Client: The target is a DUF6950 domain-containing protein from Sphingomonadales.

Target sequence: MKPVLEARRDAAQATLDRYRGQPFRFGRYDCCRLAAFHLRQLGYKPALARGGSYSSALGARRALARAGFASLAEALDTLGLERIPPAAAIVGDIVQADGEDAFGALAVVLGNGRIIGWAEGHDGAEVMQMIAMNTAWRVPPCPKS

Starting minibinder sequence: DPYYADFEVISKSGKTFRYTAIYFDETEGSELYFEDDIDLDWEATFEIENGKIIAEIEMHNLDEKFTVTIPLSDLQ

Predicted complex (target, then binder):
Amino acid sequence: MKPVLEARRDAAQATLDRYRGQPFRFGRYDCCRLAAFHLRQLGYKPALARGGSYSSALGARRALARAGFASLAEALDTLGLERIPPAAAIVGDIVQADGEDAFGALAVVLGNGRIIGWAEGHDGAEVMQMIAMNTAWRVPPCPKS
Amino acid sequence: DPYYADFEVISKSGKTFRYTAIYFDETEGSELYFEDDIDLDWEATFEIENGKIIAEIEMHNLDEKFTVTIPLSDLQ
């Protein structure tokens, strides 16, 4: 069993390796898939699979509704993740940018004030400064097994 | 309208999964969801090519990856 901080760091690194540089594409390279991948690295089973796959913004909203959620934030809450102040976020936590909508802009914390995700005006997912985050969730390794 | 149909796929372990595939148009694309138990941890991506939906499906909890090809003419 690896230490919690090491597990968080390894999950964040795996997420960075998988997503860095990938152009945003609904259903394959988007903030929902990035967050779901990260959660799986920490042993969670995200409930979003119930909503099925999609390939457009409207399809993403339909999938979210089919999964039973009004927003990605609600989906994270339903996993039992604790909301924390964004200033308290550490490596492996999930943050959501200011100005969220139902499908929201989620990113994974890399440490040192950095996150991995997509931003307006950028071609692919990239390492950015954690600025103007509205919400954060503590993401420990999943306690079940 | 969207066009849709129900299909089955058999995993490498021999388990049958039923799914619905839907096509909207070039802008909204395609969707796919499984009708069986929601304990599946999976994702899919789509391409439209030569009148066919090509869906690459990855089932994380089964460690399986496969492709299904769905002619648009098979949808209703």
């Amino acid at each position: 069993m690896k230490p919690v901080l090491e597990a968080r760091r390894d999950a964040a690194q795996a997420t960075l390796d998988r997503y860095r540089g990938q152009p945003f594409r609904f259903g394959r390279y988007d903030c929902c898939r990035l967050a779901a991948f990260h959660l799986r690295q920490l042993g969670y089973k995200p409930a979003l699979a119930r909503g099925g796959s999609y390939s457009s913004a409207l399809g993403a909203r339909r999938a979210l509704a089919r999964a039973g959620f009004a927003s990605l934030a609600e989906a994270l809450d339903t996993l039992g993740l604790e909301r924390i102040p964004p200033a308290a976020a550490i490596v492996g936590d999930i943050v959501q940018a200011d100005g969220e909508d139902a499908f929201g802009a989620l990113a994974v914390v890399l440490g040192n004030g950095r996150i991995i995700g997509w931003a307006e005006g950028h071609d692919g997912a990239e390492v950015m400064q954690m600025i103007a985050m509205n919400t954060a969730w503590r993401v420990p390794p999943c306690p079940k097994s | 309208d969207p066009y849709y149909a129900d299909f089955e796929v058999i995993s490498k372990s021999g388990k049958t999964f039923r799914y619905t595939a839907i096509y909207f148009d070039e802008t909204e694309g395609s969707e796919l969801y499984f009708e069986d138990d929601i304990d599946l941890d999976w994702e899919a991506t789509f391409e439209i090519e030569n009148g066919k939906i090509i869906a690459e499906i990855e089932m994380h909890n089964l460690d399986e990856k496969f492709t299904v090809t769905i002619p648009l003419s098979d949808l209703q």

Consultant: Every structure and binding effect here is computed rather than measured, so read each as a prediction.

Client: How would E28Y and F46Y change the binder's engagement with the target?

Consultant: They are predicted to weaken it greatly, so the starting design remains the current lead. Binder E28 forms a salt bridge with target R62, while binder F46 rests against target S53 and Y54. The variant has no reliable bound arrangement. An added hydroxyl may crowd position 46, but neither replacement can be blamed alone.

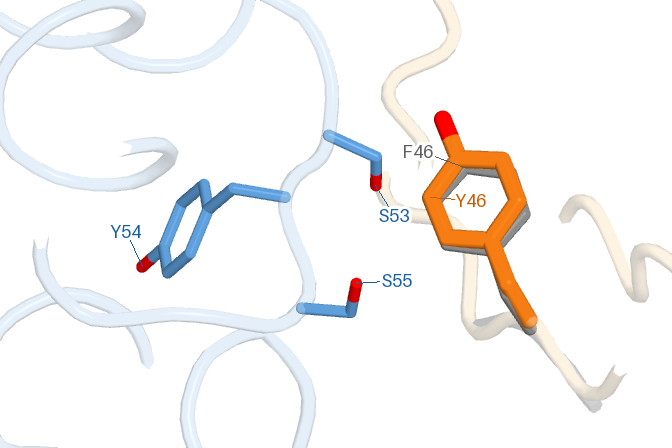
Binder F46Y beside target S53, Y54 and S55, with the old side chain gray, the new one orange and target residues blue. The close-ups each come from a single predicted structure, whose polar contacts are dashed; only those that persist from model to model count as bonds in the text.

Client: I'm thinking about F24Y and H60F for the binder. Worth it?

Consultant: Probably, yes. A large gain in binding is predicted, and this becomes the current lead. Binder Y24 keeps the ring contact with target R62 and adds a hydrogen bond. Binder F60 still lies against target R40, without histidine's hydrogen bond, and binder E43 gains a salt bridge to target R33. The new polar contacts may help, though the replacements' effects are not separated.

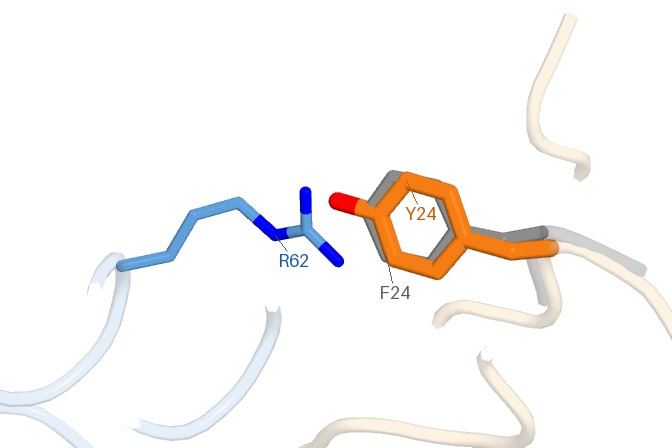
Binder F24Y beside target R62.

Client: Are E28K, D37S and E43P expected to increase the binder's affinity?

Consultant: No; a large decrease is expected, with no dependable docking, so the current lead stays. Binder E28 pairs with target R62, and binder E43 with target R33 and R40; binder D37 has no steady contact. Lysine may repel the arginine, while proline removes a charge and could distort its strand.

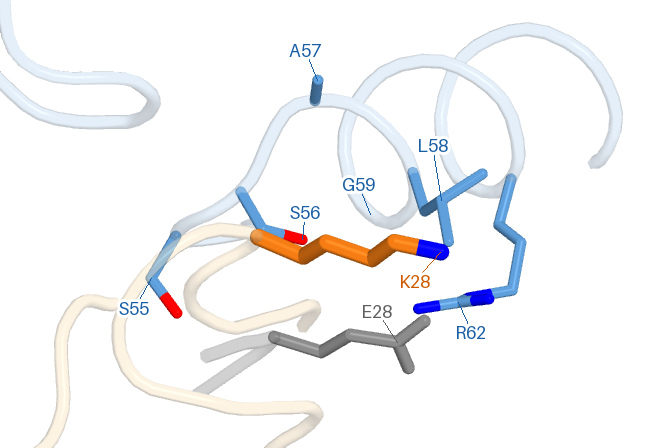
Binder E28K, overlaid on the earlier design's pose, with target S55, S56, A57, L58, G59 and R62.

Client: How would Y24I, A44Q and E47L change engagement?

Consultant: Modelled engagement is much weaker, and all three are dropped. They remove the binder's hydrogen-bonding ring at target R62 and its acid at target R25. Glutamine may also be too bulky where binder A44's backbone bonds to target S53. The variant's placement is too uncertain to describe new contacts.

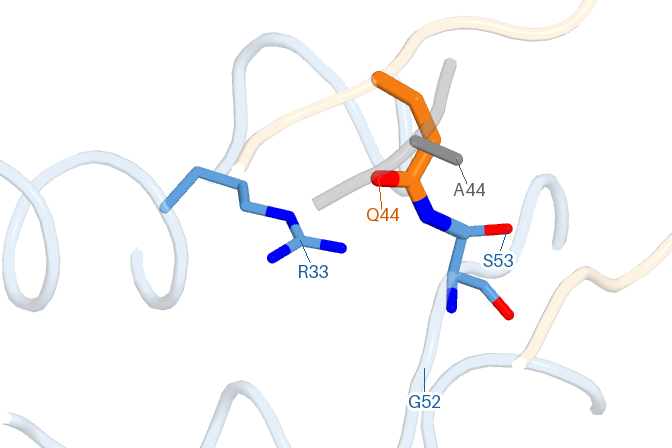
Binder A44Q near target R33, G52 and S53.

Client: Would Y24E with E43L be worth making?

Consultant: Probably not; binding is predicted to fall sharply, so the current lead holds. No convincing complex emerges. Binder E24 could in principle pair with target R62, but it sacrifices the ring contact, and binder L43 cannot form salt bridges with target R33 and R40. Either loss could matter.

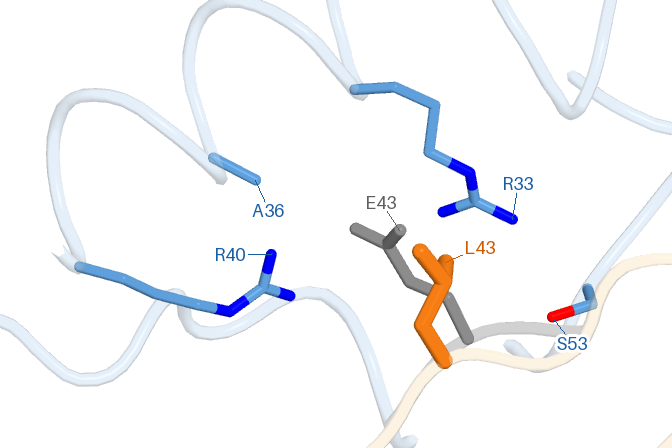
Binder E43L, overlaid on the earlier design's pose, with target R33, A36, R40 and S53.

Client: Should I expect higher affinity from L32T, W42Y and F60Y?

Consultant: No; a large decrease is expected, and none is kept. Binder T32 retains backbone pairing with target S53, and binder Y60 still meets target R40. However, binder W42 hydrogen-bonds to the backbone of target A49 and covers target G52 and S53, whereas tyrosine only grazes that patch. Backbone bonds from binder D39, A44 and F46 also disappear, suggesting that the larger ring helps seat the binder.

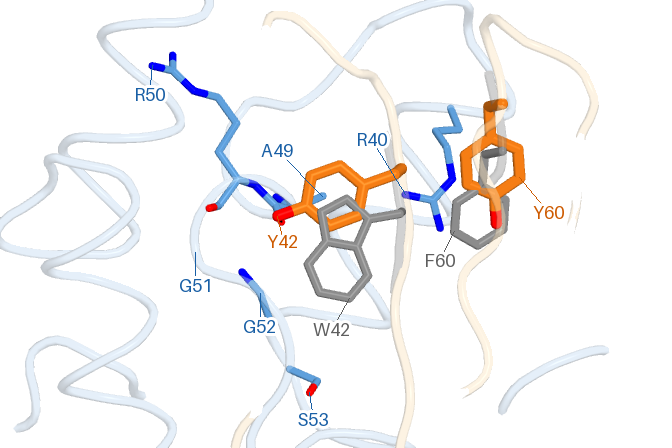
Binder W42Y and F60Y with target R40 and A49 through S53.

Client: What would D39Q and F46W do to engagement?

Consultant: They are predicted to weaken it severely, leaving the current lead in place. Binder D39 and F46 make backbone hydrogen bonds to target K45 and R25, respectively, and the variant has no trustworthy placement. As with F46Y, a larger ring may fit poorly, but another replacement again clouds the comparison.

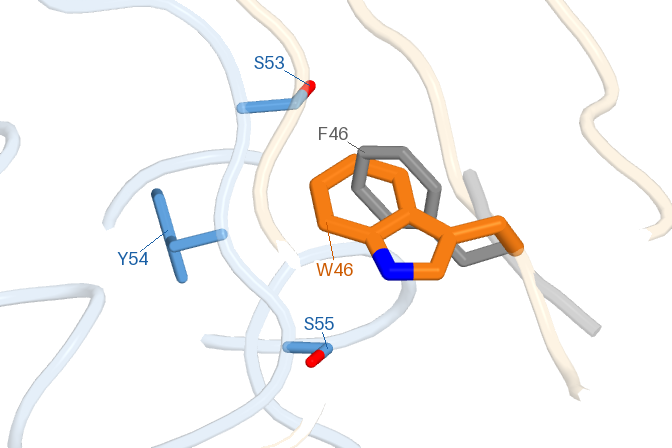
Binder F46W beside target S53, Y54 and S55.

Client: I'm considering Y4R, E28G and N61D. Worth it?

Consultant: Probably, yes. Better binding is predicted, and all three enter the current lead. Binder D61 turns a faint contact with target K45 into a salt bridge, and binder D37 gains one with target R50. Binder position 4 has no steady contact either way. Glycine gives up binder E28's contacts, so those appear dispensable here, perhaps offset by the new charge pairs.

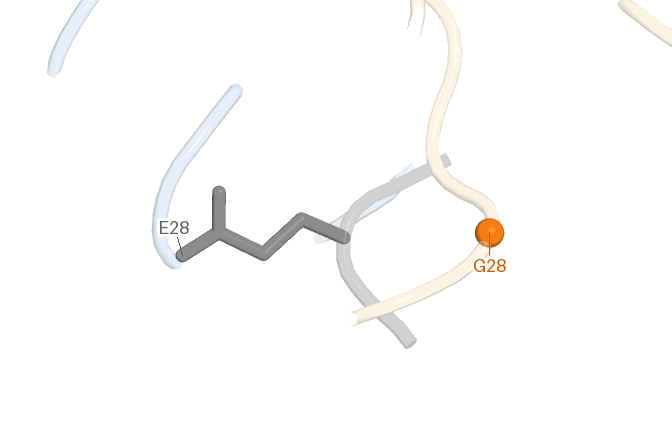
Binder E28G, with the old binder overlaid on the new pose and no target residue near enough to draw.

Client: Are S30P and E31D expected to raise affinity?

Consultant: No; a decrease is expected, so the current lead is unchanged. Proline has no backbone NH, and binder position 30 loses its backbone-to-backbone bond with target S55. The shorter binder D31 keeps salt bridges to target R62 and R66 but stops packing against target G59 and R62. Binder D37's bridge to target R50 also goes. Any of these losses might contribute.

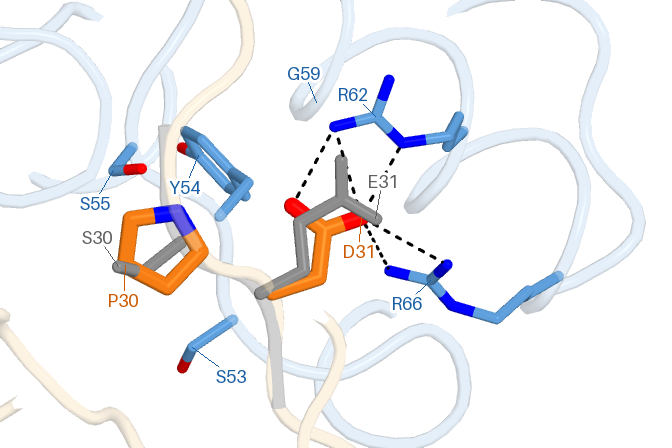
Binder E31D and S30P with target S53, Y54, S55, G59, R62 and R66.

Client: How would D37E and A44T affect engagement?

Consultant: They weaken it in the prediction and are set aside. Despite keeping its charge, binder E37 loses the salt bridge to target R50. Binder T44 presses against target G52 and S53, and its backbone bond switches from target S53 to R33. Binder W42 also loses its hold on target A49, so the branched threonine may be shifting the strand.

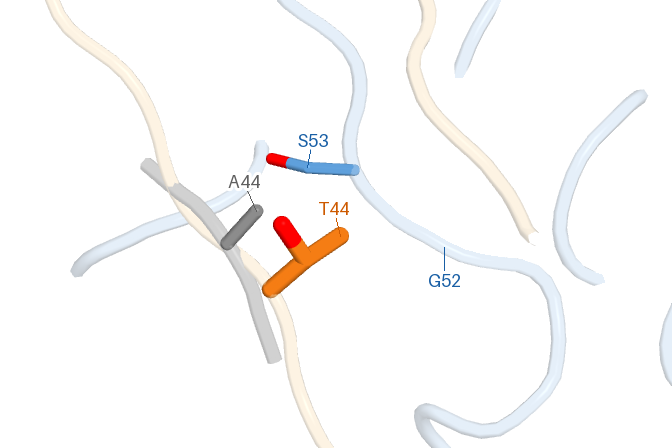
Binder A44T beside target G52 and S53.

Client: What about E26D and F46L? Worth it?

Consultant: Not for binding; essentially no change is expected, and the current lead stands. Binder position 26 has no stable contact with either acid. Binder L46 keeps the backbone bond to target R25 and the packing against target S53 and Y54, though not S55. An aromatic ring therefore seems unnecessary there.

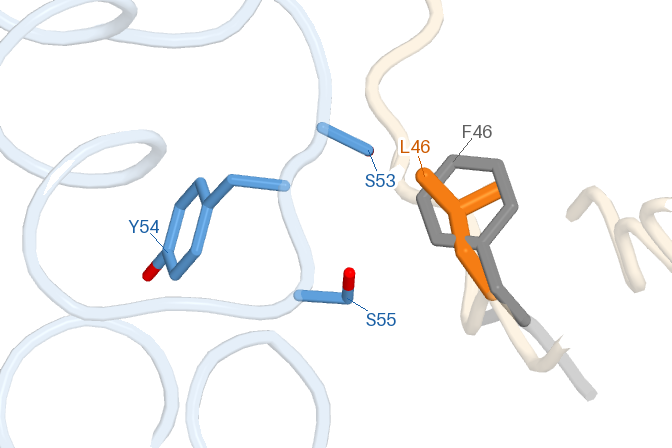
Binder F46L beside target S53, Y54 and S55.

Client: Is affinity expected to rise with S30E and D41N?

Consultant: No; a steep drop is expected, so neither carries forward. Binder E30 loses serine's backbone bonds to target S55. Neutral binder N41 gives up the salt bridge to target R40, and nearby binder D39 loses its bonds to target K45. Negative charge plausibly holds this loop against the basic patch, although both replacements disrupt contacts.

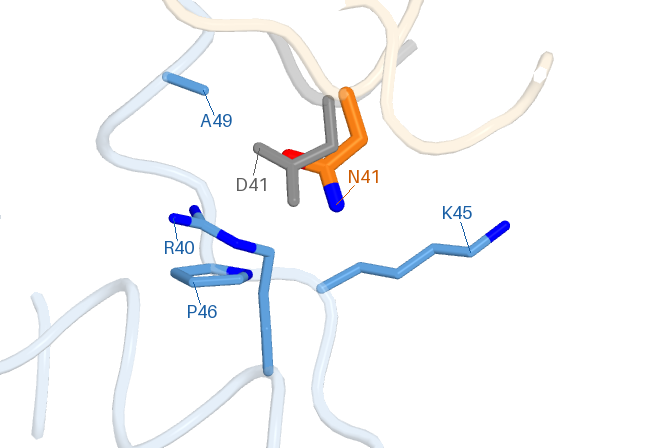
Binder D41N with target R40, K45, P46 and A49.

Client: How would engagement respond to S30N and E47I?

Consultant: It is predicted to weaken greatly, and the current lead is retained. Binder N30 preserves the backbone bonds to target S55, but binder I47 forfeits glutamate's salt bridges to target R25 and R28. The missing acid is the likelier cause, since isoleucine cannot balance those arginines' charge.

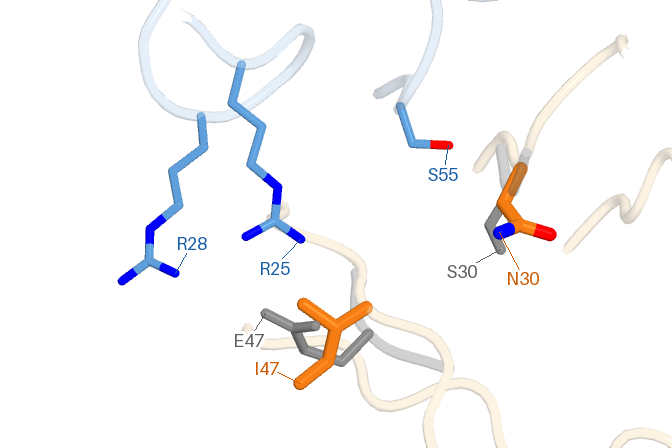
Binder S30N and E47I with target R25, R28 and S55.

Client: I'm weighing D39T and D41E. Are they worthwhile?

Consultant: Probably not; predicted binding falls a long way, and both are left out. Binder T39 only brushes target K45, losing aspartate's salt bridge and backbone bond. Binder E41 still pairs with target R40, and binder E58 gains a bridge to target R18. That points toward position 39, though the longer side chain at 41 could also disturb the loop.

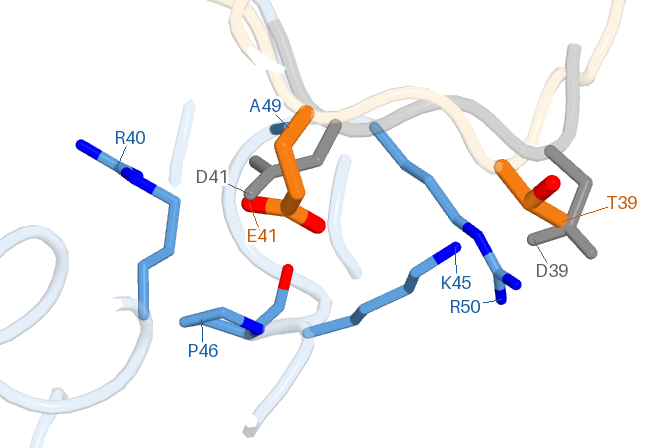
Binder D41E and D39T with target R40, K45, P46, A49 and R50.

Client: Are D1S, S30P and F46L expected to increase affinity?

Consultant: Yes, an increase is expected, making this the current lead. Binder position 1 still has no steady contact. Binder P30 trades backbone pairing for packing against target S55, and binder L46 stays against target S53 and Y54. Binder G28, Y33 and E43 gain contacts with target S56, G52 and R40, respectively, while binder Y24 and E31 lose some with target R62. The contacts don't clearly explain why P30 and L46 fare better in this combination.

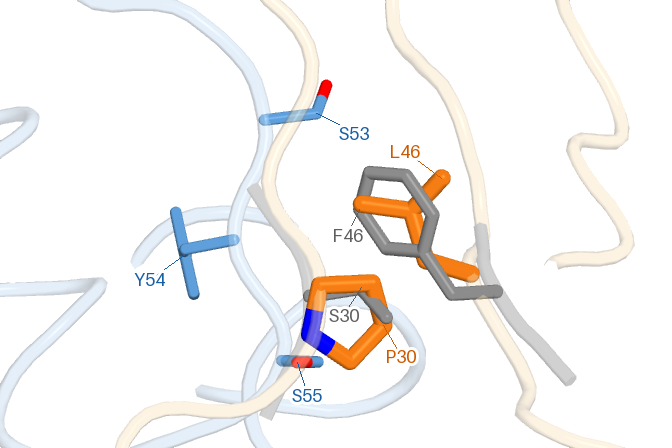
Binder F46L and S30P beside target S53, Y54 and S55.

Client: How would G29A and E31D alter engagement?

Consultant: They are predicted to strengthen it, and both join the current lead. Binder A29 sits against target S55, which glycine hardly reaches, and binder D31 preserves the salt bridge to target R62. The added methyl may improve the fit, even though binder G28, P30 and Y33 lose their recently gained contacts. E31D appears in both a gain and a loss, so its own effect is unclear.

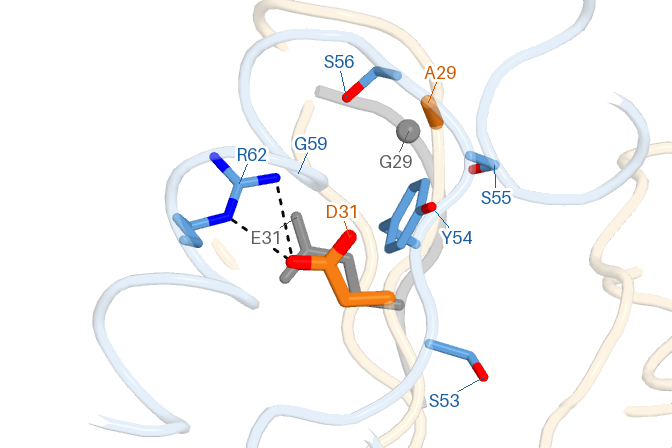
Binder E31D and G29A with target S53 through S56, G59 and R62.

Client: I'm thinking about Y24Q, Y33E and L40W. Worth it?

Consultant: Probably not; binding is predicted to fall, so they are not adopted. Binder Q24 hydrogen-bonds to target R62 but lacks tyrosine's packing, and binder position 40 remains peripheral. Binder E33 adds a salt bridge to target R66, and binder E26 one to target R62, yet binder D31 and D39 lose theirs. The new charge pairs apparently do not repay what is lost.

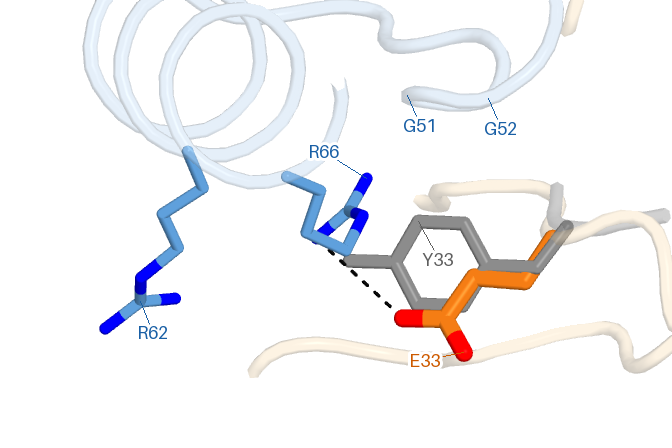
Binder Y33E with target G51, G52, R62 and R66.

Client: Which design comes out best overall?

Consultant: The current lead, carrying D1S, Y4R, F24Y, E28G, G29A, S30P, E31D, F46L, H60F and N61D. It is predicted to bind far better than the start, with a confidently modelled interface.

Final sequence: SPYRADFEVISKSGKTFRYTAIYYDETGAPDLYFEDDIDLDWEATLEIENGKIIAEIEMFDLDEKFTVTIPLSDLQ

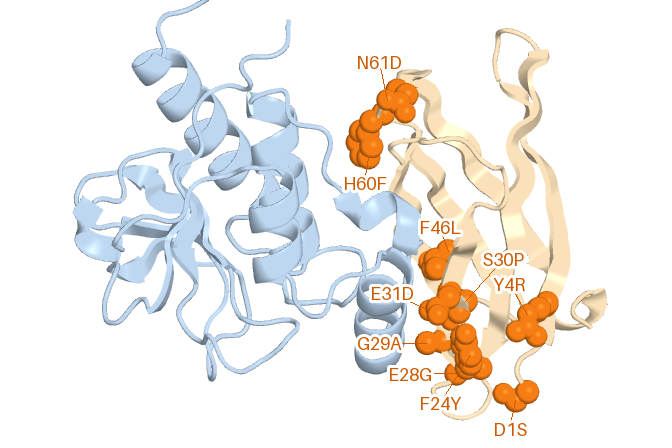
The whole final complex, with the target pale blue, the binder pale orange and side chains that differ from the start as orange spheres.

Client: So what does this target want from a binder?

Consultant: The predictions favor acids facing its basic side chains: binder D31 at target R62, binder D39 and D61 at target K45, binder D41 at target R40, binder E43 at target R33 and R40, and binder E47 at target R25.

They also favor strands lying close against the target's loops, with backbone bonds from binder L32 and A44 to target S53, binder P30 to target S55, and binder L46 to target R25. Binder position 42 suits tryptophan, 29 and 44 alanine, and 46 leucine or phenylalanine. The binder's aromatic Y24, Y33 and F60 rest against target R62, R66 and R40, respectively.

On the binder, the predictions argue against removing the acids at 39, 41, 43 or 47, enlarging 44 or 46, shrinking W42, or losing the ring at 24. Every variant combines replacements, so these preferences are inferences, and each may depend on its neighbors.